The site considered here, on an HxlR-family transcriptional regulator from Bacillota, posed a problem of mixed chemistry. Exposed phenylalanines lay among charged and polar side chains, so a binder had to cover hydrophobic rings without leaving neighbouring charges buried and unpaired.

The target sequence was: MDHAEVHECSIEKSLQIIGGKWSFLVLRELFFHGMKRFSELKSSINGISSKSLTETLRHLEEHQVVIREVYATVPPTVEYRLSRKGEAFNGILHELKKWGNEWA

The starting antibody Fv was: VH: EVQLVESGAEVKKPGSSVKVSCKASGYTFTFYLMHWVRQAPGQGLEWMGGIILFTDIPYYAQKFQGRVTITADESTSTAYMELSSLRSEDTAVYYCARGPIGFGAVFGVWGQGTTVTVSS VL: QSALTQPASVSGSLGQSVTISCTGTSSDIGTFNYVSWYQQHPGKAPNLMIYETKRASGVSNRFSGSKSGNTASLTISGLQAEDEADYYCSSTSSSGDIVFGGGTKLTVL

Predicted complex (target, then binder):
């Protein structure tokens, strides 16, 4: 039985992961600081609601771009950091910066 | 070999500005963070700020917000730190230091340091 | 004012072990903060020795780092004369600023 191969270009796959405004701002904070708690991310990203941050972090975690870690502290601590996959977006963002500097 | 080479010593008057350069070699400049750390004579290390090189987005220590400007020039692999409104307590050695993205306070490669003396 | 507290000085004899402490608030040192240690000889730039519990490339296994509660520790075993230096810990504070301890001068007797 033949099965039509679904083909999705790698750019489309990338945009599914990082295409939201809040995704870039979350990644930027983690690029610099390494690890952040939810409240720290919320306070460092102007204008983000708790709902938007929750949705963004869940999305990035589902794609293994961000790692959610739970520590057995009192009270329990939940922190977010970049995975190796998340770290690798640096090259893509560098090319976007170069394009933006030249054309925007 | 990975190296960070800073500009030469400077003597400045109060109220002026200083701009220290840090030229990187031996690695892909934009794949890392660049930080600036100073040390007053006989004192400890003090972080001033850093920059995400692949986006040119700077982050500043609260203490220096409004007085420090951190920039970079990818074409020359050079980072810069400019400190304005200099005072005598700004007399220090100024280091650049490279850090990996996503690891916070990790300074794996350091420049040799630039002595800035602020005196009248 | 350092957010991280280190003893001003420690000393030890050749061949002995010393431990340098670095204490912060739970926001500055905890299970989630990266803590790093730097050695600085007079007139020289700092060198990274330890990040978290791992030694930097080329650092002797006489150096080790640990963390318990809100205290990070650097232990130097088999003290040698060249270990005499200033030692600094560092972490990211809850504000996002990177902070250093005040430094510890190690004297080898």
């Amino acid at each position: 039985m033949d099965h039509a191969e679904v083909h999705e270009c790698s750019i489309e796959k990338s945009l599914q992961i990082i295409g939201g405004k809040w995704s870039f701002l979350v990644l930027r904070e983690l690029f610099f600081h390494g690890m952040k708690r939810f409240s720290e991310l919320k306070s460092s990203i102007n204008g983000i609601s708790s709902k938007s941050l929750t949705e963004t972090l869940r999305h990035l975690e589902e794609h293994q771009v961000v790692i959610r870690e739970v520590y057995a502290t009192v009270p329990p601590t939940v922190e977010y950091r970049l995975s190796r996959k998340g770290e690798a977006f640096n090259g893509i963002l560098h090319e976007l910066k170069k394009w933006g500097n030249e054309w925007a | 070999e990975v190296q960070l080479v800073e500009s030469g010593a400077e003597v400045k008057k109060p109220g002026s500005s200083v701009k220290v350069s840090c030229k990187a070699s031996g690695y892909t400049f934009t794949f890392y963070l660049m930080h600036w750390v100073r040390q007053a004579p006989g004192q400890g290390l003090e972080w001033m700020g850093g920059i995400i090189l692949f986006t040119d987005i700077p982050y500043y220590a609260q203490k220096f917000q409004g007085r420090v400007t951190i920039t970079a020039d990818e074409s020359t692999s050079t980072a810069y730190m400019e400190l304005s409104s200099l005072r005598s307590e700004d007399t220090a050695v100024y280091y650049c230091a490279r850090g990996p993205i996503g690891f916070g306070a990790v300074f794996g490669v350091w420049g040799q340091g630039t002595t800035v003396t602020v005196s009248s | 004012q350092s957010a991280l507290t280190q003893p001003a000085s420690v000393s030890g004899s050749l061949g002995q072990s010393v431990t340098i402490s670095c204490t912060g608030t739970s926001s500055d040192i905890g299970t989630f903060n990266y803590v790093s240690w730097y050695q600085q000889h007079p007139g020289k730039a700092p060198n990274l020795m330890i990040y978290e519990t791992k030694r930097a490339s080329g650092v002797s296994n006489r150096f080790s780092g640990s963390k318990s509660g809100n205290t990070a520790s650097l232990t130097i075993s088999g003290l040698q004369a060249e270990d005499e230096a200033d030692y600094y810990c560092s972490s990211t504070s809850s504000s996002g600023d990177i902070v250093f301890g005040g430094g510890t001068k190690l004297t080898v007797l």

All structures, and all gains, losses and neutral effects, were computational estimates rather than measurements. Binder residues are labelled heavy or light and numbered sequentially along each chain; all others belong to the target. Each trial was compared with the working design, the best obtained up to that point.

## Trial 1: heavy 55 and 59

Heavy threonine 55 was mutated to leucine and heavy tyrosine 59 to asparagine. The threonine had grazed Leu93 and Lys97; the tyrosine had hydrogen-bonded to Arg28 and Glu29 and lain against Glu29, Phe32 and His33. Following these mutations, predicted binding was enhanced, and both were carried forward. Heavy Leu55 settled against Phe24 and Leu93, while heavy Asn59 kept only the Phe32 contact. Added hydrophobic packing may have outweighed the lost bonds, although this trial did not separate the effects.

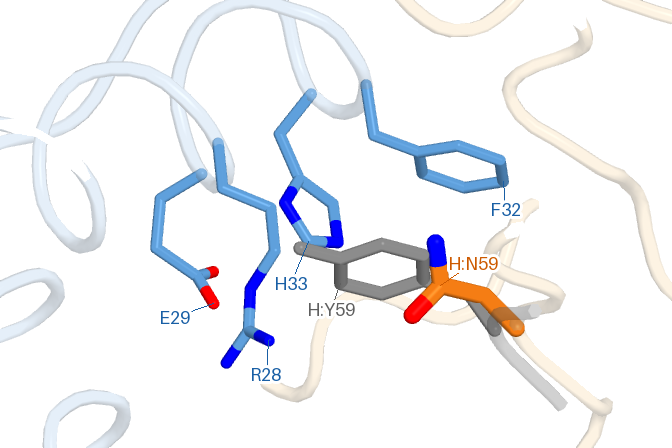
Heavy tyrosine 59 to asparagine beside Arg28, Glu29, Phe32 and His33, with the old side chain gray, the new orange and target residues blue. Each close-up shows one of several predicted models, with close polar atoms joined by dashes; the text goes by what most predictions agree on, which may be fewer bonds.

## Trial 2: light 32

Light phenylalanine 32, which contacted Arg37, Tyr71, Thr77 and Glu79, was mutated to tyrosine. The variant was predicted to be about as good a binder as the working design and was not kept. The tyrosine merely brushed Met35, suggesting that the former contacts were dispensable.

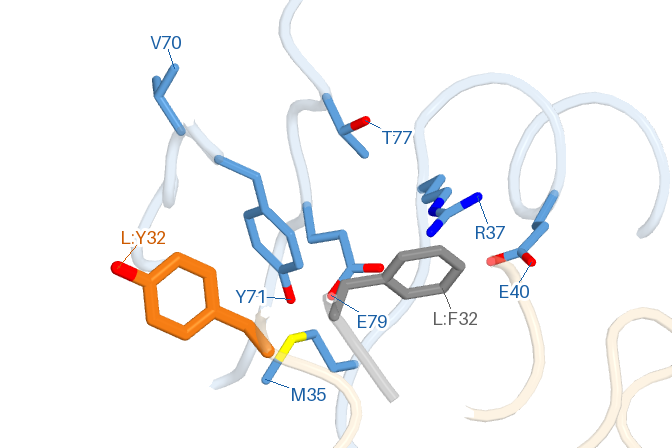
Light phenylalanine 32 to tyrosine, with Met35, Arg37, Tyr71 and Glu79.

## Trial 3: heavy 54 and 103

Heavy phenylalanine 54 to glutamine was paired with heavy phenylalanine 103 to serine. The first ring had rested against Phe31, Asn90, Leu93 and His94; the second had skimmed His33, Gly34 and Glu87. In this binder, the pair reduced predicted binding. Heavy Gln54 hydrogen-bonded to Asn90 but left Phe31 and Leu93, and heavy Ser103 only grazed Gly34. Lost hydrophobic packing was a plausible cause, though neither mutation was isolated.

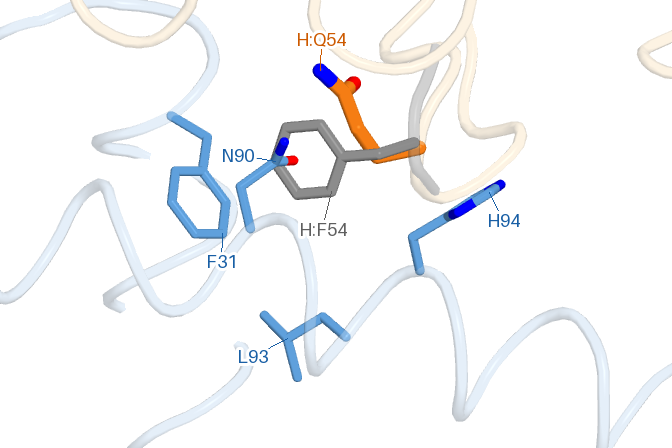
Heavy phenylalanine 54 to glutamine, with Phe31, Asn90, Leu93 and His94.

## Trial 4: heavy 59 and 101

Heavy asparagine 59, beside Phe32, was returned to tyrosine, and heavy isoleucine 101, against Phe31, Glu87 and Asn90, was mutated to arginine. The combination severely hindered modelled binding. The variant could not be placed reliably on the target, so no contacts were available to explain the loss.

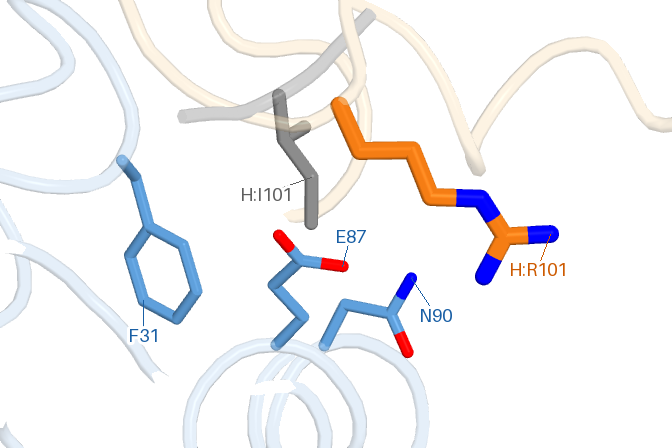
Heavy isoleucine 101 to arginine, overlaid on the earlier design's pose, with Phe31, Glu87 and Asn90.

## Trial 5: heavy 55

Heavy leucine 55, which covered Phe24 and Leu93, was mutated to valine. Set against the working design, the variant was inferior in predicted binding. Valine reached the same residues, so the contacts gave no clear explanation; its shorter, β-branched side chain may have fitted less closely.

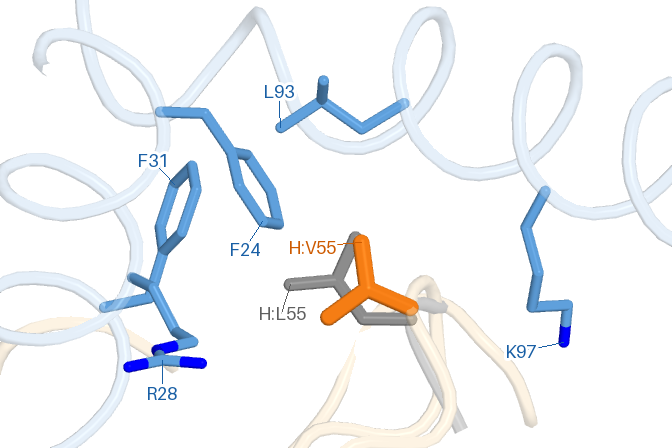
Heavy leucine 55 to valine, with Phe24, Phe31 and Leu93.

## Trial 6: heavy 30 and 102

Heavy threonine 30 to leucine was combined with heavy glycine 102 to valine. The threonine had touched His94, and the glycine had formed a backbone-to-backbone hydrogen bond with Phe31. Were the binder to take on both, the expected result would be a large loss of binding. No dependable complex emerged. Valine may have crowded the backbone contact, but either mutation could have been responsible.

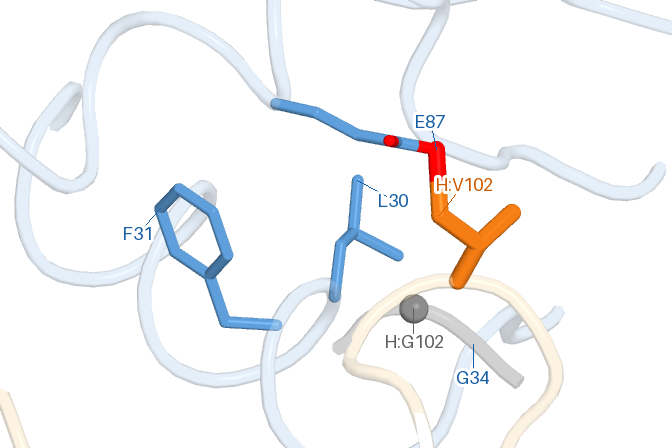
Heavy glycine 102 to valine, with Leu30, Phe31, Gly34 and Glu87.

## Trial 7: heavy 102

Heavy glycine 102, the backbone partner of Phe31, was mutated alone to tyrosine. Following this mutation, predicted binding was greatly reduced. The binder's placement was again uncertain, but so close an approach of the backbones probably left little room for a ring.

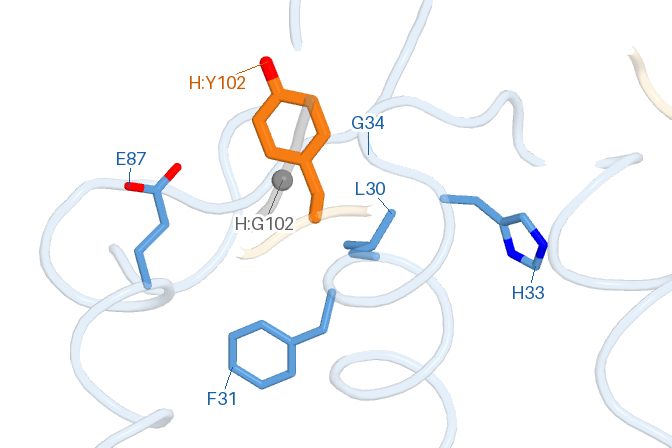
Heavy glycine 102 to tyrosine, with Phe31, His33, Gly34 and Glu87.

## Trial 8: heavy 52

Heavy isoleucine 52, which pressed against Phe32, was mutated to valine. The variant was computed to be a worse binder than the working design. Valine still touched Phe32, but light Gly96 lost its backbone hydrogen bond to His33. Removing a methyl group may have loosened the enclosure around the target's ring.

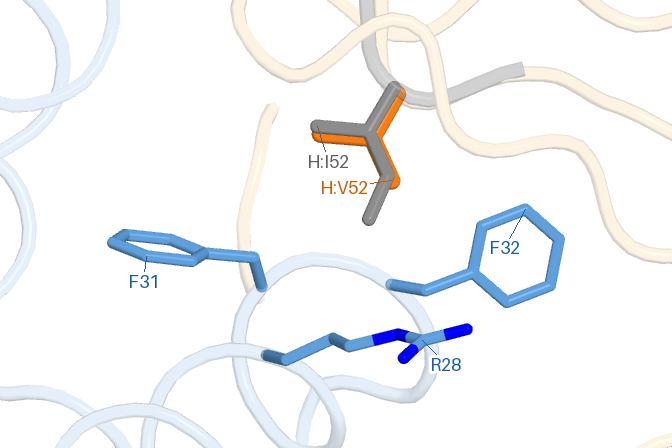
Heavy isoleucine 52 to valine, with Arg28, Phe31 and Phe32.

## Trial 9: light 96

Light glycine 96, whose backbone bonded to His33, was mutated to threonine. In this binder, the mutation scarcely altered predicted binding, and glycine was retained. Threonine lacked the bond and made only glancing contact with His33, Lys36 and Ser44, suggesting that the bond contributed little.

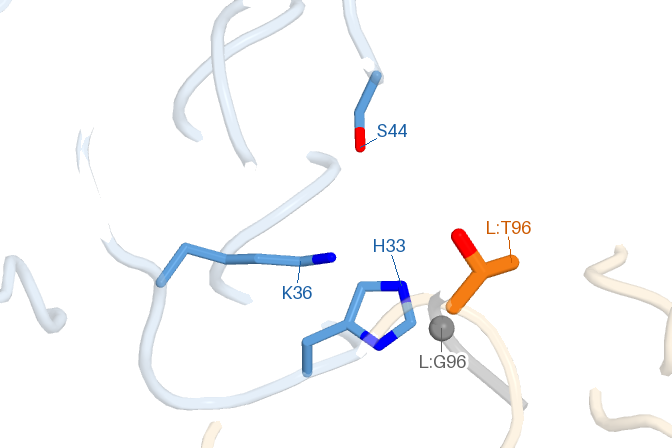
Light glycine 96 to threonine, with His33, Lys36 and Ser44.

## Trial 10: heavy 54

Heavy phenylalanine 54, seated among Phe31, Asn90, Leu93 and His94, was mutated to leucine. This strongly hindered predicted binding, and no trustworthy pose was obtained. Taken with the glutamine variant, the result suggested that the position needed the breadth of an aromatic ring as well as its hydrophobicity.

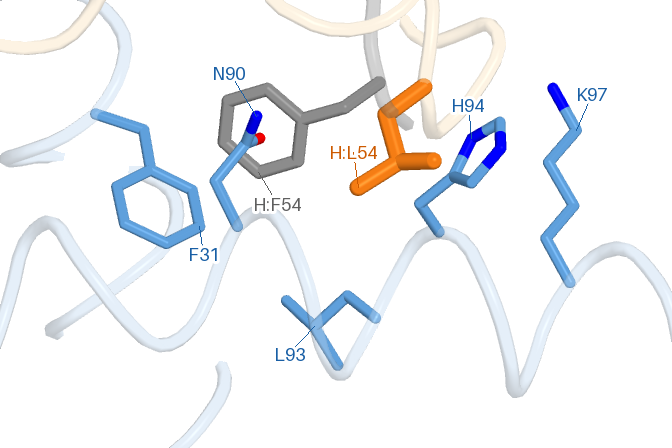
Heavy phenylalanine 54 to leucine, with Phe31, Asn90, Leu93 and His94.

## Trial 11: heavy 103

Heavy phenylalanine 103, in marginal contact with His33, Gly34 and Glu87, was mutated to arginine. Set against the working design, the variant showed superior predicted binding and replaced it. Heavy Arg103 formed a salt bridge with Glu87, and light Tyr34 gained contact with Gly34. A long, cationic side chain apparently suited this acidic neighbour better than a loosely held ring.

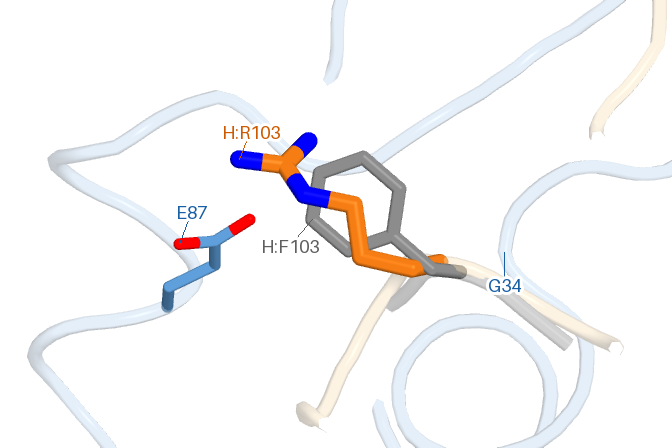
Heavy phenylalanine 103 to arginine, with Gly34 and Glu87.

## Trial 12: heavy 102 and light 30

Heavy glycine 102, bonded to Phe31, was mutated to histidine, and light glycine 30, just reaching Arg37, to glutamine. Adopting both would, by prediction, have weakened binding. Light Gln30 hydrogen-bonded to Arg37. Heavy His102 gave up the backbone bond and lay against Glu87, which parted from heavy Ile101 and heavy Arg103. That disruption was the likelier cause, though the mutations were not separated.

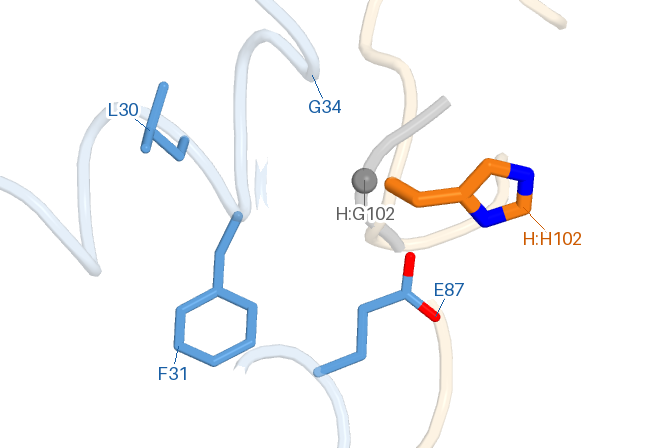
Heavy glycine 102 to histidine, with Leu30, Phe31, Gly34 and Glu87.

## Trial 13: heavy 56 and light 92

Heavy aspartate 56 to tyrosine accompanied light threonine 92 to leucine. In the working design, the old residues only brushed Lys97 and His33, respectively. Following the mutations, computed binding was reduced. Light Leu92 packed against His33, while heavy Tyr56 stayed at the fringe of Lys97. The contacts did not explain the decline, although removing a negative charge near the lysine may have mattered.

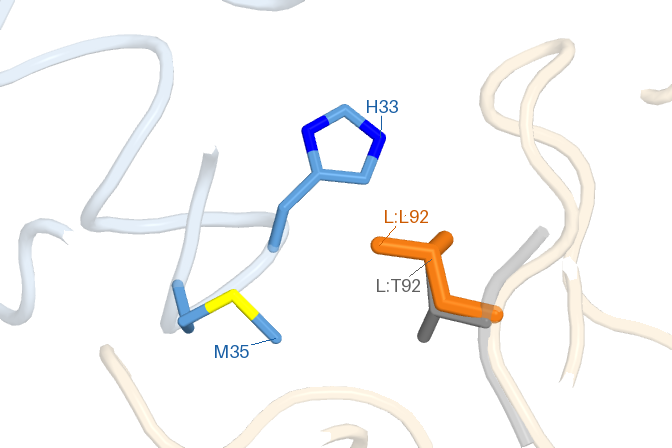
Light threonine 92 to leucine, with His33 and Met35.

## Trial 14: light 30

Light glycine 30, at the edge of Arg37, was mutated to tryptophan. The variant was predicted to bind about as well as the working design, which stood unchanged. The indole also hardly reached Arg37, as might be expected of a peripheral position.

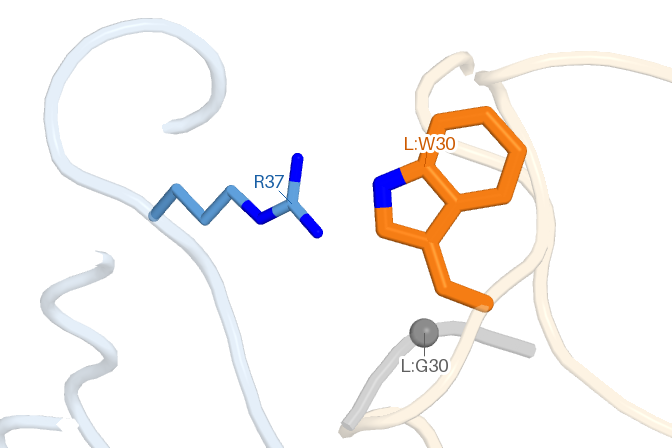
Light glycine 30 to tryptophan, with Arg37.

## Trial 15: heavy 102

Heavy glycine 102 to tyrosine was repeated at the Phe31 backbone contact, now beside heavy Arg103. In this binder, it sharply reduced predicted binding. The tyrosine kept the backbone bond and contacted Phe31, Leu82 and Glu87, and new backbone hydrogen bonds appeared elsewhere. However, Glu87 lost its packing with heavy Ile101 and its salt bridge to heavy Arg103, and light Tyr34 left Gly34. The added contacts seemingly did not compensate for those displaced.

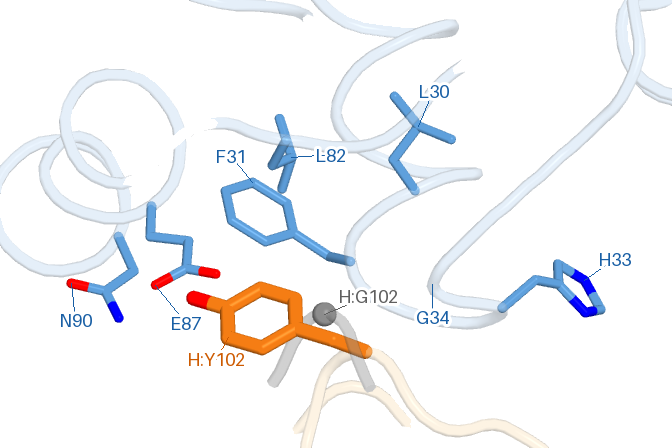
Heavy glycine 102 to tyrosine, with Phe31, Leu82 and Glu87.

## Trial 16: heavy 59

Heavy asparagine 59, resting on Phe32, was mutated to aspartate. For this binder, the mutation hindered modelled binding. Aspartate kept that contact and added a hydrogen bond to His33, while light Tyr34 lost contact with Gly34. The cost of desolvating a carboxylate near Phe32 and Glu29 may have exceeded the value of the bond.

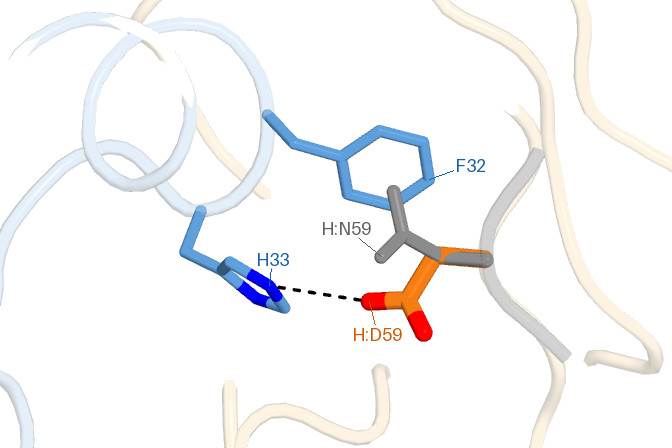
Heavy asparagine 59 to aspartate, with Phe32 and His33.

## Trial 17: heavy 59

Heavy asparagine 59, still touching only Phe32, was mutated to tyrosine on its own. Compared with the working design, predicted binding was superior, and the mutation was kept. The tyrosine recovered its hydrogen bonds to Arg28 and Glu29 and its packing against Glu29, Phe32 and His33, probably because it spanned a distance that asparagine and aspartate could not. By inference, heavy Leu55 had supplied the gain in trial 1 and heavy Arg101 the loss in trial 4.

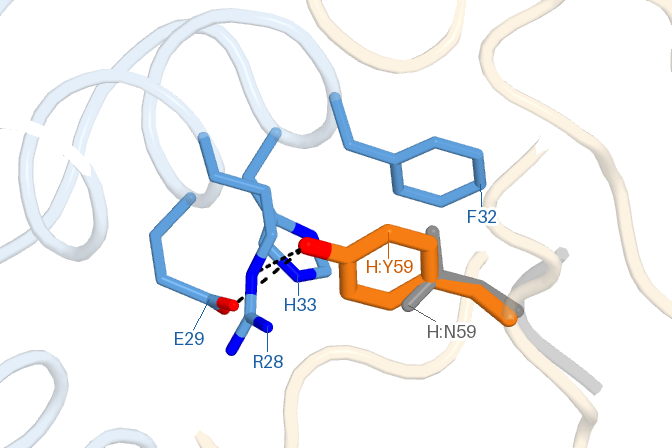
Heavy asparagine 59 to tyrosine, with Arg28, Glu29, Phe32 and His33.

## Trial 18: heavy 33

Heavy leucine 33, another neighbour of Phe32, was mutated to tryptophan. Were the binder to take this on, a large loss of binding would be expected. No reliable pose was found; the indole may have occupied space needed by Phe32.

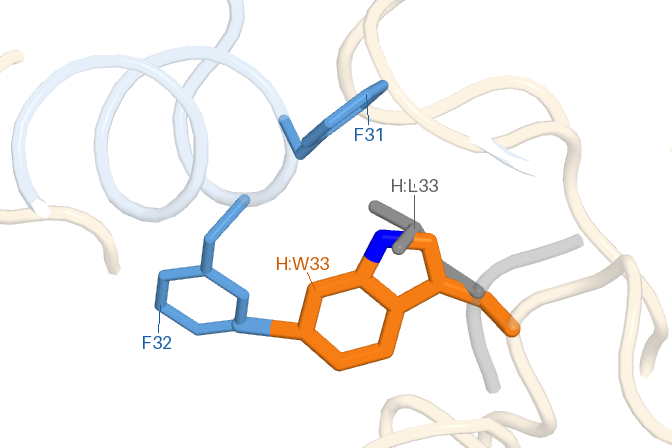
Heavy leucine 33 to tryptophan, with Phe31 and Phe32.

## The resulting design

The best design, from trial 17, was predicted to bind far better than the start. It differed only by heavy threonine 55 to leucine and heavy phenylalanine 103 to arginine.

Its sequence was: VH: EVQLVESGAEVKKPGSSVKVSCKASGYTFTFYLMHWVRQAPGQGLEWMGGIILFLDIPYYAQKFQGRVTITADESTSTAYMELSSLRSEDTAVYYCARGPIGRGAVFGVWGQGTTVTVSS VL: QSALTQPASVSGSLGQSVTISCTGTSSDIGTFNYVSWYQQHPGKAPNLMIYETKRASGVSNRFSGSKSGNTASLTISGLQAEDEADYYCSSTSSSGDIVFGGGTKLTVL

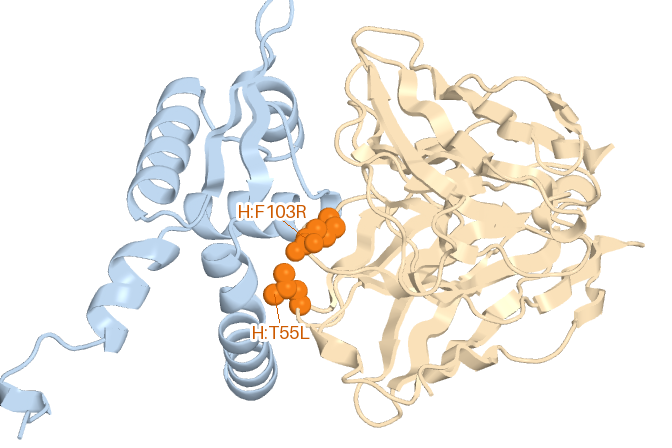
The final complex, with the target pale blue, the binder pale orange and side chains differing from the start as orange spheres.

The predictions favoured an interface carried by the heavy chain. Phe32 was enclosed by heavy Leu33, heavy His35, heavy Trp47 and heavy Ile52, while Phe31 was met by an aromatic ring at heavy 54, isoleucine at heavy 101 and the backbone of glycine at heavy 102. They also favoured leucine at heavy 55 over Phe24 and Leu93, tyrosine at heavy 59 to reach Arg28 and Glu29, and arginine at heavy 103 opposite Glu87. Light 30, 32 and 96 tolerated the single mutations tried, without benefit. The predictions argued against adding a side chain at heavy 102, enlarging heavy 33, shortening heavy 52 or 55, removing the ring at heavy 54 or 59 and, less certainly, placing a charge at heavy 101.